# Fitting a nanobody to the helical face of Mflv_0785

A surface that mixes exposed carboxylates and hydroxyls with small nonpolar patches poses a chemical problem: a binder must cover the greasy parts while replacing the water it strips from the polar ones. The largely helical site on the UPF0310 protein Mflv_0785, from *Mycolicibacterium gilvum*, is such a surface. All structures and binding effects here were computed, not measured.

Target sequence: MTNWINTVSRDHVERGVRGRFTQANHGKPHMLRKMARGDWIVFYSPKTEHPNGAPLQAFTAIGQVADDEPYQVEITGDFQPWRRNVDFLESVETPIRPLIDSLDFIEDKSRWGYKFRFGVFRIDDHDLDVIRSAMAVDLCA

Starting nanobody: EVQLVESGGGVVQPGGSLRLSCVASRIITDYSMYAWYRQTPGNQRDWLATILRFGRTHYADSVKGRFTVSRDNAKNTVYLQMNSLRPEDTALYYCRDLIGDYWGQGTLVTVSS

The predicted pose of the binder on its target:
């Protein structure tokens, strides 16, 4: 079981929550193909809207991959993104700044935002537990 | 605005124990998040321990197994229980409200014979 962060503006996260899906890397499949059913996905939103939203810098959703393979949809003739289905959990939107010191994936605190430039990346179980706890995810269900 | 007042610092022998308290001016709930830091002269503040929503805790490697963070919501108080104290633990200790990014004034801990 692998844990992922996916970097997506809040408005796009909200669309995915309503539709029970995620996209990655501007609709490309390569990172989605690495995900397995049951993998955890945490959504980090640098901004409220893409491309010109207000800064947010918060974890905005969390869920588990709910399918075995990516599937492609057609939004327009020119945009046919790949998706994974996600079972989203109830959570509280949580700014990242108070968590920076406790997160292992943040190797240089003066450049804490650097890793999010890669869009989608893996995190260890410690970091998942910090983020899930901060987002008030109930694990006893 | 939240005011935080640390107390419980003092002088203790190596191997001894202290419990620090941090009293908050605002109600502490299961959604509150707090951290403890320490600082020696000339150095940056070092993160020690965090208590997150619903009481989940995390610790820096340097203090894991020796320090325990906890909270008592009824008393609006966050605690740092410090056991097996060493001379290297001598520092000014701060609590921090992680929601609002407020800091206390600090309480001094001196570990010496």
């Amino acid at each position: 079981m692998t844990n992922w962060i996916n970097t997506v503006s809040r408005d796009h996260v909200e669309r995915g929550v309503r539709g029970r899906f995620t996209q990655a890397n501007h609709g490309k499949p390569h990172m989605l193909r690495k995900m397995a059913r049951g993998d955890w996905i945490v959504f980090y939103s640098p901004k409220t809207e893409h491309p010109n939203g207000a800064p947010l810098q918060a974890f905005t959703a969390i869920g588990q991959v709910a399918d075995d393979e990516p599937y492609q949809v057609e939004i327009t003739g020119d945009f046919q993104p790949w998706r994974r289905n996600v079972d989203f959990l109830e959570s509280v939107e949580t700014p990242i700044r108070p968590l920076i010191d406790s997160l292992d994936f943040i190797e240089d605190k003066s450049r804490w935002g650097y890793k999010f430039r890669f869009g989608v990346f893996r995190i260890d179980d410690h970091d998942l537990d910090v983020i899930r706890s901060a987002m008030a995810v109930d694990l006893c269900a | 605005e939240v005011q935080l007042v640390e107390s419980g610092g003092g002088v203790v022998q190596p191997g001894g124990s202290l419990r620090l308290s941090c009293v908050a001016s605002r109600i502490i709930t299961d959604y509150s998040m707090y951290a403890w830091y320490r600082q020696t002269p000339g150095n940056q503040r070092d993160w020690l321990a965090t208590i997150l929503r619903f009481g989940r805790t995390h610790y820096a490697d340097s203090v894991k197994g020796r320090f325990t963070v906890s909270r008592d919501n009824a008393k609006n108080t966050v605690y740092l229980q410090m056991n097996s104290l060493r001379p290297e633990d001598t520092a000014l200790y701060y609590c921090r409200d992680l929601i609002g990014d407020y800091w206390g004034q600090g309480t001094l801990v001196t570990v010496s014979s």

Numbering is sequential along each chain rather than following an antibody scheme. Residues belong to the nanobody unless labelled as the target's.

Initially, CDR2 lay across the stretch from target His126 to Ala136, with Met33 of CDR1 against target Ala134. Framework residues Tyr37 and Trp47 and CDR3 residues Arg96 and Leu98 gathered around target Pro98, Asp101 and Ser102.

## CDR2 along the target helix

In the modelling, Thr57 to Ile appeared to boost binding greatly, and this variant became the current lead. Neither side chain made lasting contact with the target, but neighbouring His58 gained a hydrogen bond to target His126. The effect may have been indirect, with isoleucine settling the strand that carries His58.

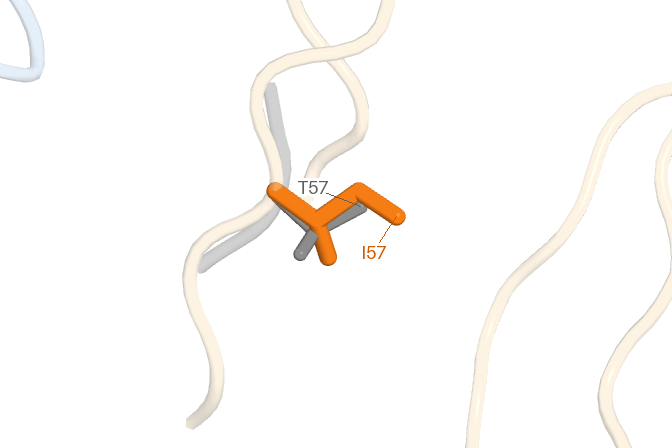
Thr57 to Ile, with no target residue near enough to draw; close-ups show old side chains in gray, new ones in orange and target residues in blue. In every panel, a dashed line is a polar contact in that particular model; the text follows the consensus of the predictions, so the two can differ.

Following Leu52 to Ile, Phe54 to Tyr and Arg56 to Thr, the binder was predicted to hold much less tightly, so the lead stood. Leu52 had covered target Val130, Ser133 and Ala134, Phe54 had rested on target Ala136, and Arg56 had formed a salt bridge with target Asp129. The variant could not be placed reliably, leaving the responsible change unclear.

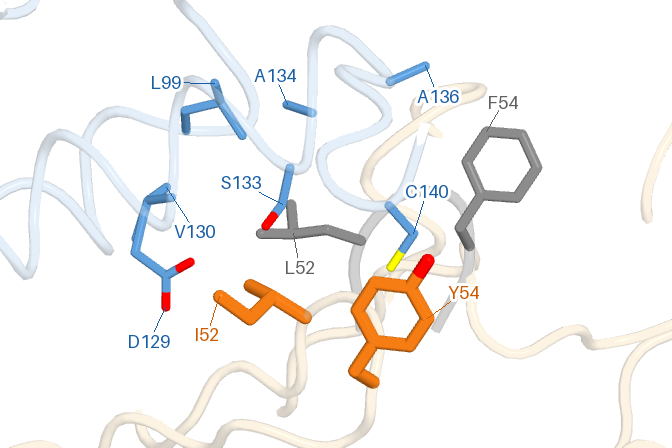
Leu52 to Ile and Phe54 to Tyr, near target Val130, Ser133, Ala134 and Ala136.

All told, the variant with Phe54 to Leu and His58 to Gln was computed to bind far more weakly and was dropped. His58 had hydrogen-bonded to target His126 and Asp129 while lying against them and target Val130. Both changes removed flat rings from the interface, and no dependable binding arrangement emerged.

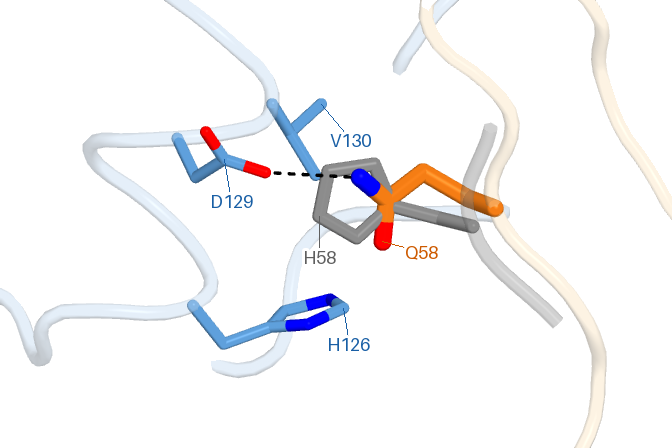
His58 to Gln, beside target His126, Asp129 and Val130.

His58 to Gln alone brought a large predicted loss in affinity and was not kept. Glutamine still hydrogen-bonded to target His126 and touched target Val130, but it lost target Asp129. In this setting, the flexible amide apparently could not reach both polar partners as the imidazole had.

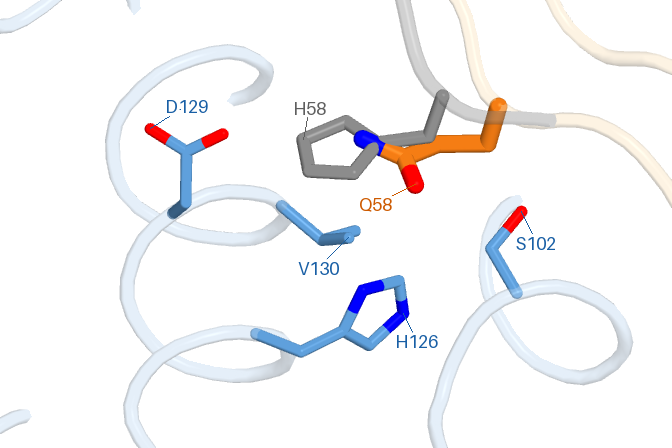
His58 to Gln, with target Ser102, His126, Asp129 and Val130.

By calculation, Arg53 to Leu with Arg56 to Tyr appeared to compromise binding severely, and the lead was unchanged. Arg53, in CDR2, had hydrogen-bonded to target Thr94 and the backbone of target Ala134. Leucine's side chain cannot do that, nor can tyrosine supply a positive charge for target Asp129. Either might explain why the variant's position was uncertain.

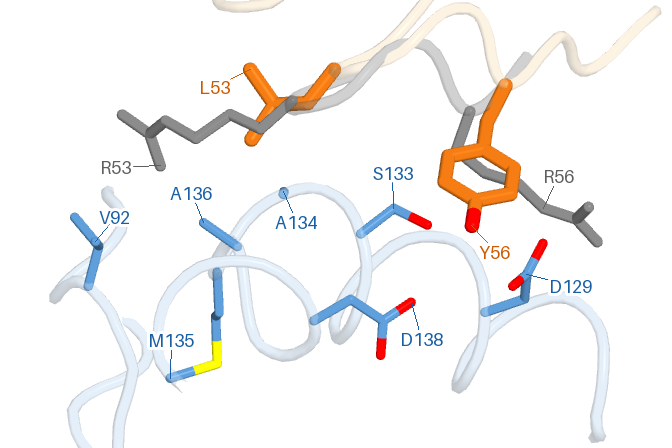
Arg53 to Leu and Arg56 to Tyr, near target Asp129, Ser133, Ala134 and Ala136.

## The charged contacts and their nonpolar neighbours

After Tyr31 to Glu and Arg96 to Gly, much looser binding was expected, and both changes were discarded. Tyr31 of CDR1 had only grazed target Val92 and Ala136, whereas Arg96 had formed a salt bridge with target Asp101. Neither replacement engaged the target, and Leu52 lost target Ala134. Depriving the carboxylate of its counter-charge was a plausible cause, though not an isolated one.

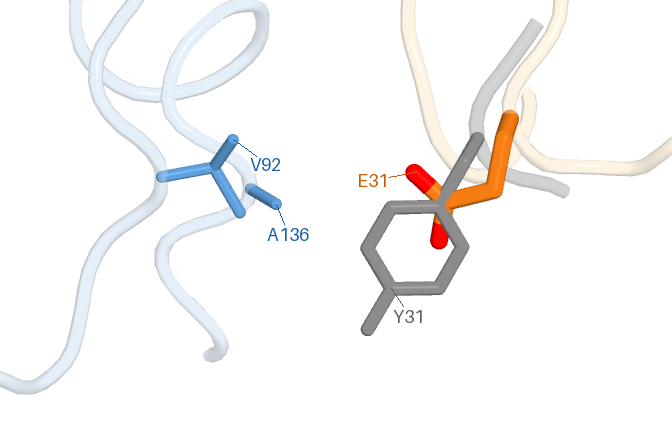
Tyr31 to Glu, near target Val92 and Ala136.

The variant carrying Arg53 to Asp and Phe54 to Trp was modelled as a far weaker binder and was set aside. No trustworthy complex was obtained. Aspartate is too short to mimic arginine and cannot donate a hydrogen bond to a backbone carbonyl, while tryptophan may have crowded target Ala136.

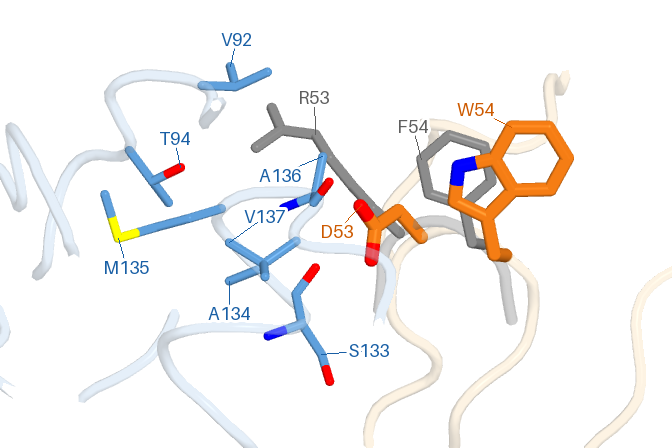
Arg53 to Asp and Phe54 to Trp near target Thr94, Ala134 and Ala136, with the variant laid onto the earlier design's pose.

For Leu52 to Gln, Arg53 to Asn and Arg56 to Gly, the prediction was a steep loss in affinity, so the lead remained. The nanobody shifted on the target, none of the new residues held a contact, and His58 lost its hydrogen bond to target Asp129. Removing a nonpolar side chain and two long cationic ones probably left too little to fix CDR2 in place.

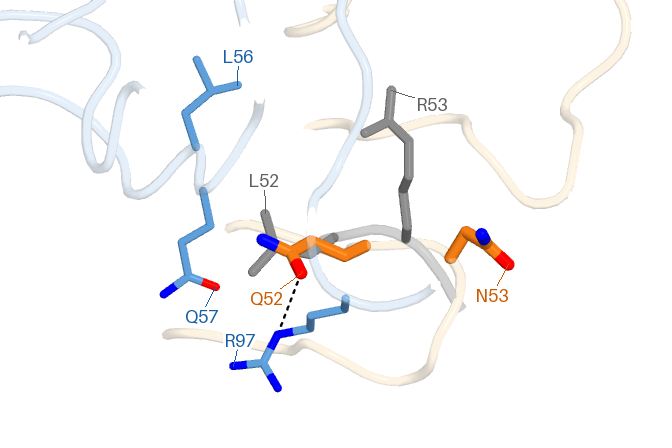
Leu52 to Gln and Arg53 to Asn near target Leu56, Gln57 and Arg97, with the old binder laid onto the new pose.

Computationally, Leu52 to Ile, Arg56 to Ser and His58 to Asn appeared to impair binding badly, and none was adopted. The variant had no well-defined placement. Both residues that had bonded to target Asp129 were shortened, and isoleucine moved a branch closer to the backbone, perhaps spoiling the fit over target Val130.

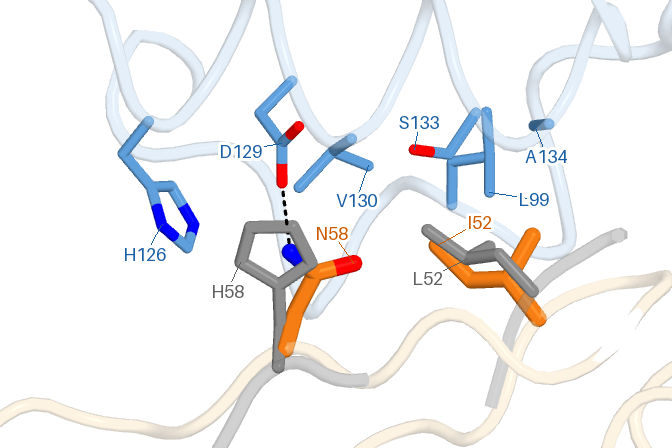
Leu52 to Ile and His58 to Asn, near target His126, Asp129, Val130 and Ser133.

With Leu52 to Phe, Arg56 to Leu and His58 to Leu, the binder was predicted to grip far less tightly and was passed over. Phe52 kept leucine's partners, Leu56 touched target Ser133, and Leu58 lay against target Asp129 and Val130. However, the salt bridge and histidine's hydrogen bonds were gone. Covering a carboxylate with hydrocarbon probably cost hydration without repaying it.

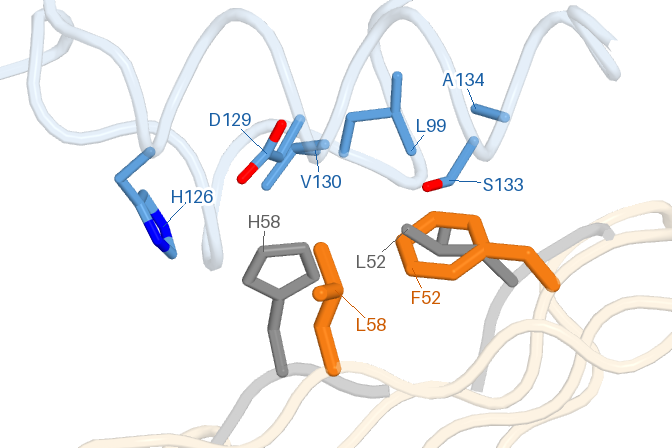
Leu52 to Phe and His58 to Leu, near target His126, Asp129, Val130 and Ala134.

## The surface between target Ser102 and Val130

Taken together, Thr50 to Asn and His58 to Thr were computed to bind the target more strongly, and this variant became the current lead. Thr50 of CDR2 had only brushed target Ser102, whereas the longer asparagine hydrogen-bonded to it. Thr58 gave up histidine's hydrogen bonds but stayed against target Asp129 and Val130, and Trp47 now reached target His126. The new contacts may have outweighed those lost, though neither change was tested alone.

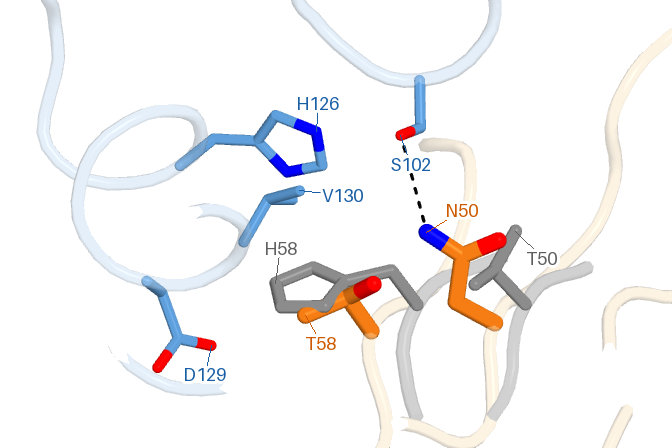
His58 to Thr and Thr50 to Asn, with target Ser102, His126, Asp129 and Val130.

Tyr31 to Leu, Leu52 to Tyr and Arg53 to Asp gave a large computed loss in affinity and went no further. The complex could not be modelled with confidence. Tyr31 had merely skimmed target Val92, so suspicion fell more on the bulk added over target Val130 and the removal of Arg53's hydrogen bonds.

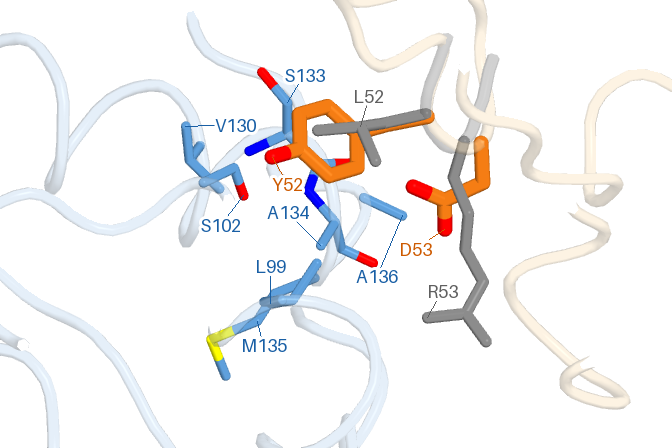
Leu52 to Tyr and Arg53 to Asp near target Val130, Ser133 and Ala134, with the variant laid onto the earlier design's pose.

In the calculations, Leu52 to Phe alone appeared to weaken binding sharply, so leucine stayed. This change was enough to leave the docking uncertain, suggesting a tight space over target Val130, Ser133 and Ala134. The ring had fitted there earlier, in a variant also predicted to bind far worse, so the room available may depend on its neighbours.

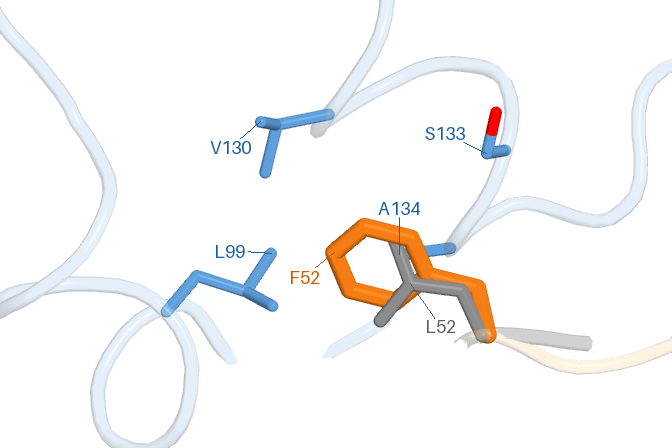
Leu52 to Phe near target Leu99, Val130, Ser133 and Ala134, with the variant laid onto the earlier design's pose.

Following Phe54 to Leu and Thr58 to Gln, binding was expected to be much looser, and the lead was retained. The contacts of Phe54 with target Ala136 and of Thr58 with target Asp129 and Val130 gave way to an unresolved complex. Gln58 without Leu54 had earlier allowed a defined placement, which cast some suspicion on losing the phenyl ring.

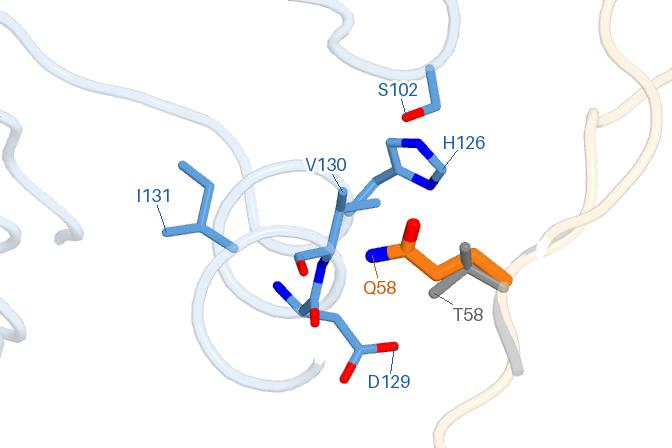
Thr58 to Gln near target His126, Asp129 and Val130, with the variant laid onto the earlier design's pose.

Overall, the Asn50 to His variant was predicted to bind far more weakly and was dropped. Histidine still hydrogen-bonded to target Ser102, but Thr58 lost touch with target Asp129. The larger ring may have disturbed its surroundings, although these small contact differences hardly explained so large an effect.

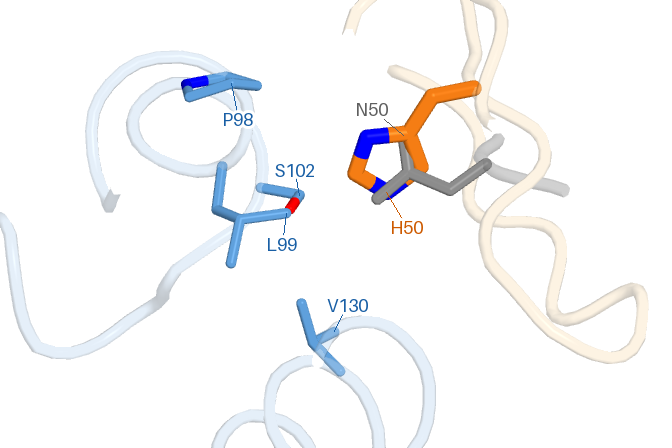
Asn50 to His, with target Pro98, Leu99, Ser102 and Val130.

## The rim of the interface

Arg56 to Met with Leu98 to Ile produced a large modelled loss in affinity, and neither was kept. In the current lead, Arg56 lay against target Ser133 without its earlier salt bridge, and methionine did the same. Ile98, like leucine, met target Pro98. The contacts therefore did not explain the result; losing positive charge near target Asp129 was one possibility.

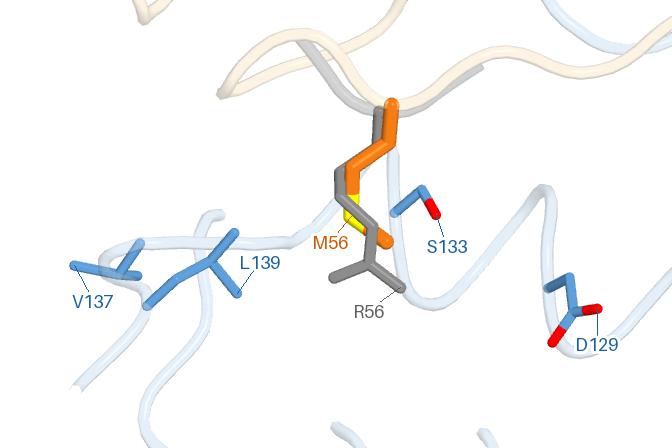
Arg56 to Met, with target Asp129, Ser133, Val137 and Leu139.

By prediction, Met33 to Val, Ile57 to Thr and Thr58 to His appeared to undermine binding greatly, leaving the lead in place. No credible placement was found. Valine may have been too short to reach target Ala134 as methionine had. The other changes restored starting residues, removing an isoleucine that had helped earlier and now grazed target Asp129.

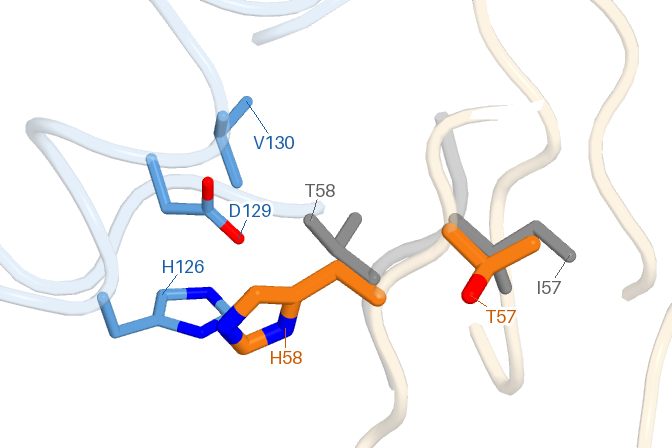
Thr58 to His and Ile57 to Thr near target His126, Asp129 and Val130, with the variant laid onto the earlier design's pose.

After Asp30 to Ser, Tyr31 to Phe and Thr58 to Gln, the binder was predicted to hold more tightly, and it became the current lead. In CDR1, position 30 stayed clear of the target, while Phe31 lightly touched target Val92 and Ala136. Gln58 outreached threonine, hydrogen-bonding to target Asp129 and Ser133 and lying against target His126 and Val130. Those bonds offered a plausible explanation, but the CDR1 changes could have contributed. Since glutamine had fared poorly before, its value apparently depended on its surroundings, perhaps on having both Asn50 and Phe54.

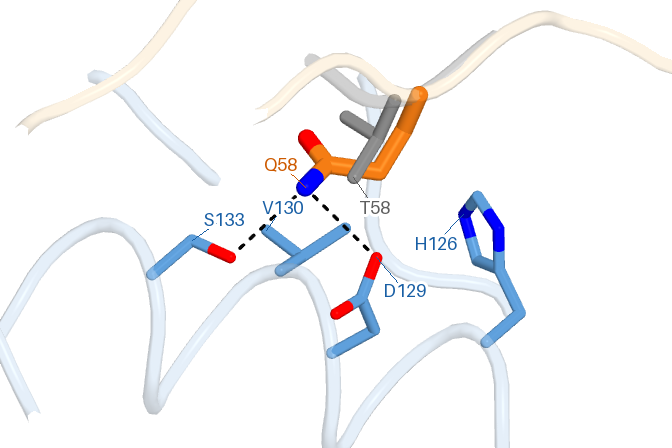
Thr58 to Gln, with target His126, Asp129, Val130 and Ser133.

## What this target wants

That variant was the best overall, with a confidently modelled interface and far stronger predicted binding than the start. It carried Asp30 to Ser, Tyr31 to Phe, Thr50 to Asn, Thr57 to Ile and His58 to Gln.

Final nanobody: EVQLVESGGGVVQPGGSLRLSCVASRIITSFSMYAWYRQTPGNQRDWLANILRFGRIQYADSVKGRFTVSRDNAKNTVYLQMNSLRPEDTALYYCRDLIGDYWGQGTLVTVSS

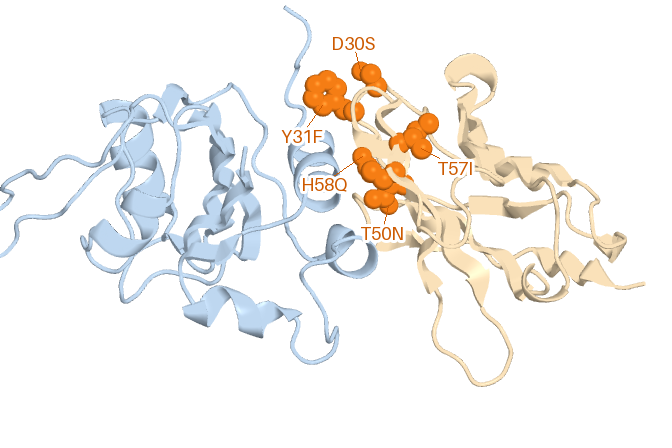
The final complex, with the target in pale blue, the binder in pale orange and side chains that differ from the start as orange spheres.

The predictions favor a compact nonpolar centre ringed by polar partners. Leucine at 52 suits target Val130, Ser133 and Ala134, and a small amide at 50 suits target Ser102. Isoleucine is preferred to threonine at 57 despite little direct contact. Position 58 depends on its neighbours, with glutamine reaching target Asp129 and Ser133 in the best design.

They also favor keeping Arg53 for target Thr94 and the target Ala134 backbone, Arg56 near target Asp129, and Arg96 for target Asp101, alongside the nonpolar Met33, Phe54 and Leu98. These were only replaced in combination, so their individual importance is less certain. Tyr37 and Trp47, never varied, complete the contacts around target Asp101.

The predictions disfavor rings at 50 or 52, stripping the arginines from the interface, and covering target Asp129 while leaving no polar side chain nearby.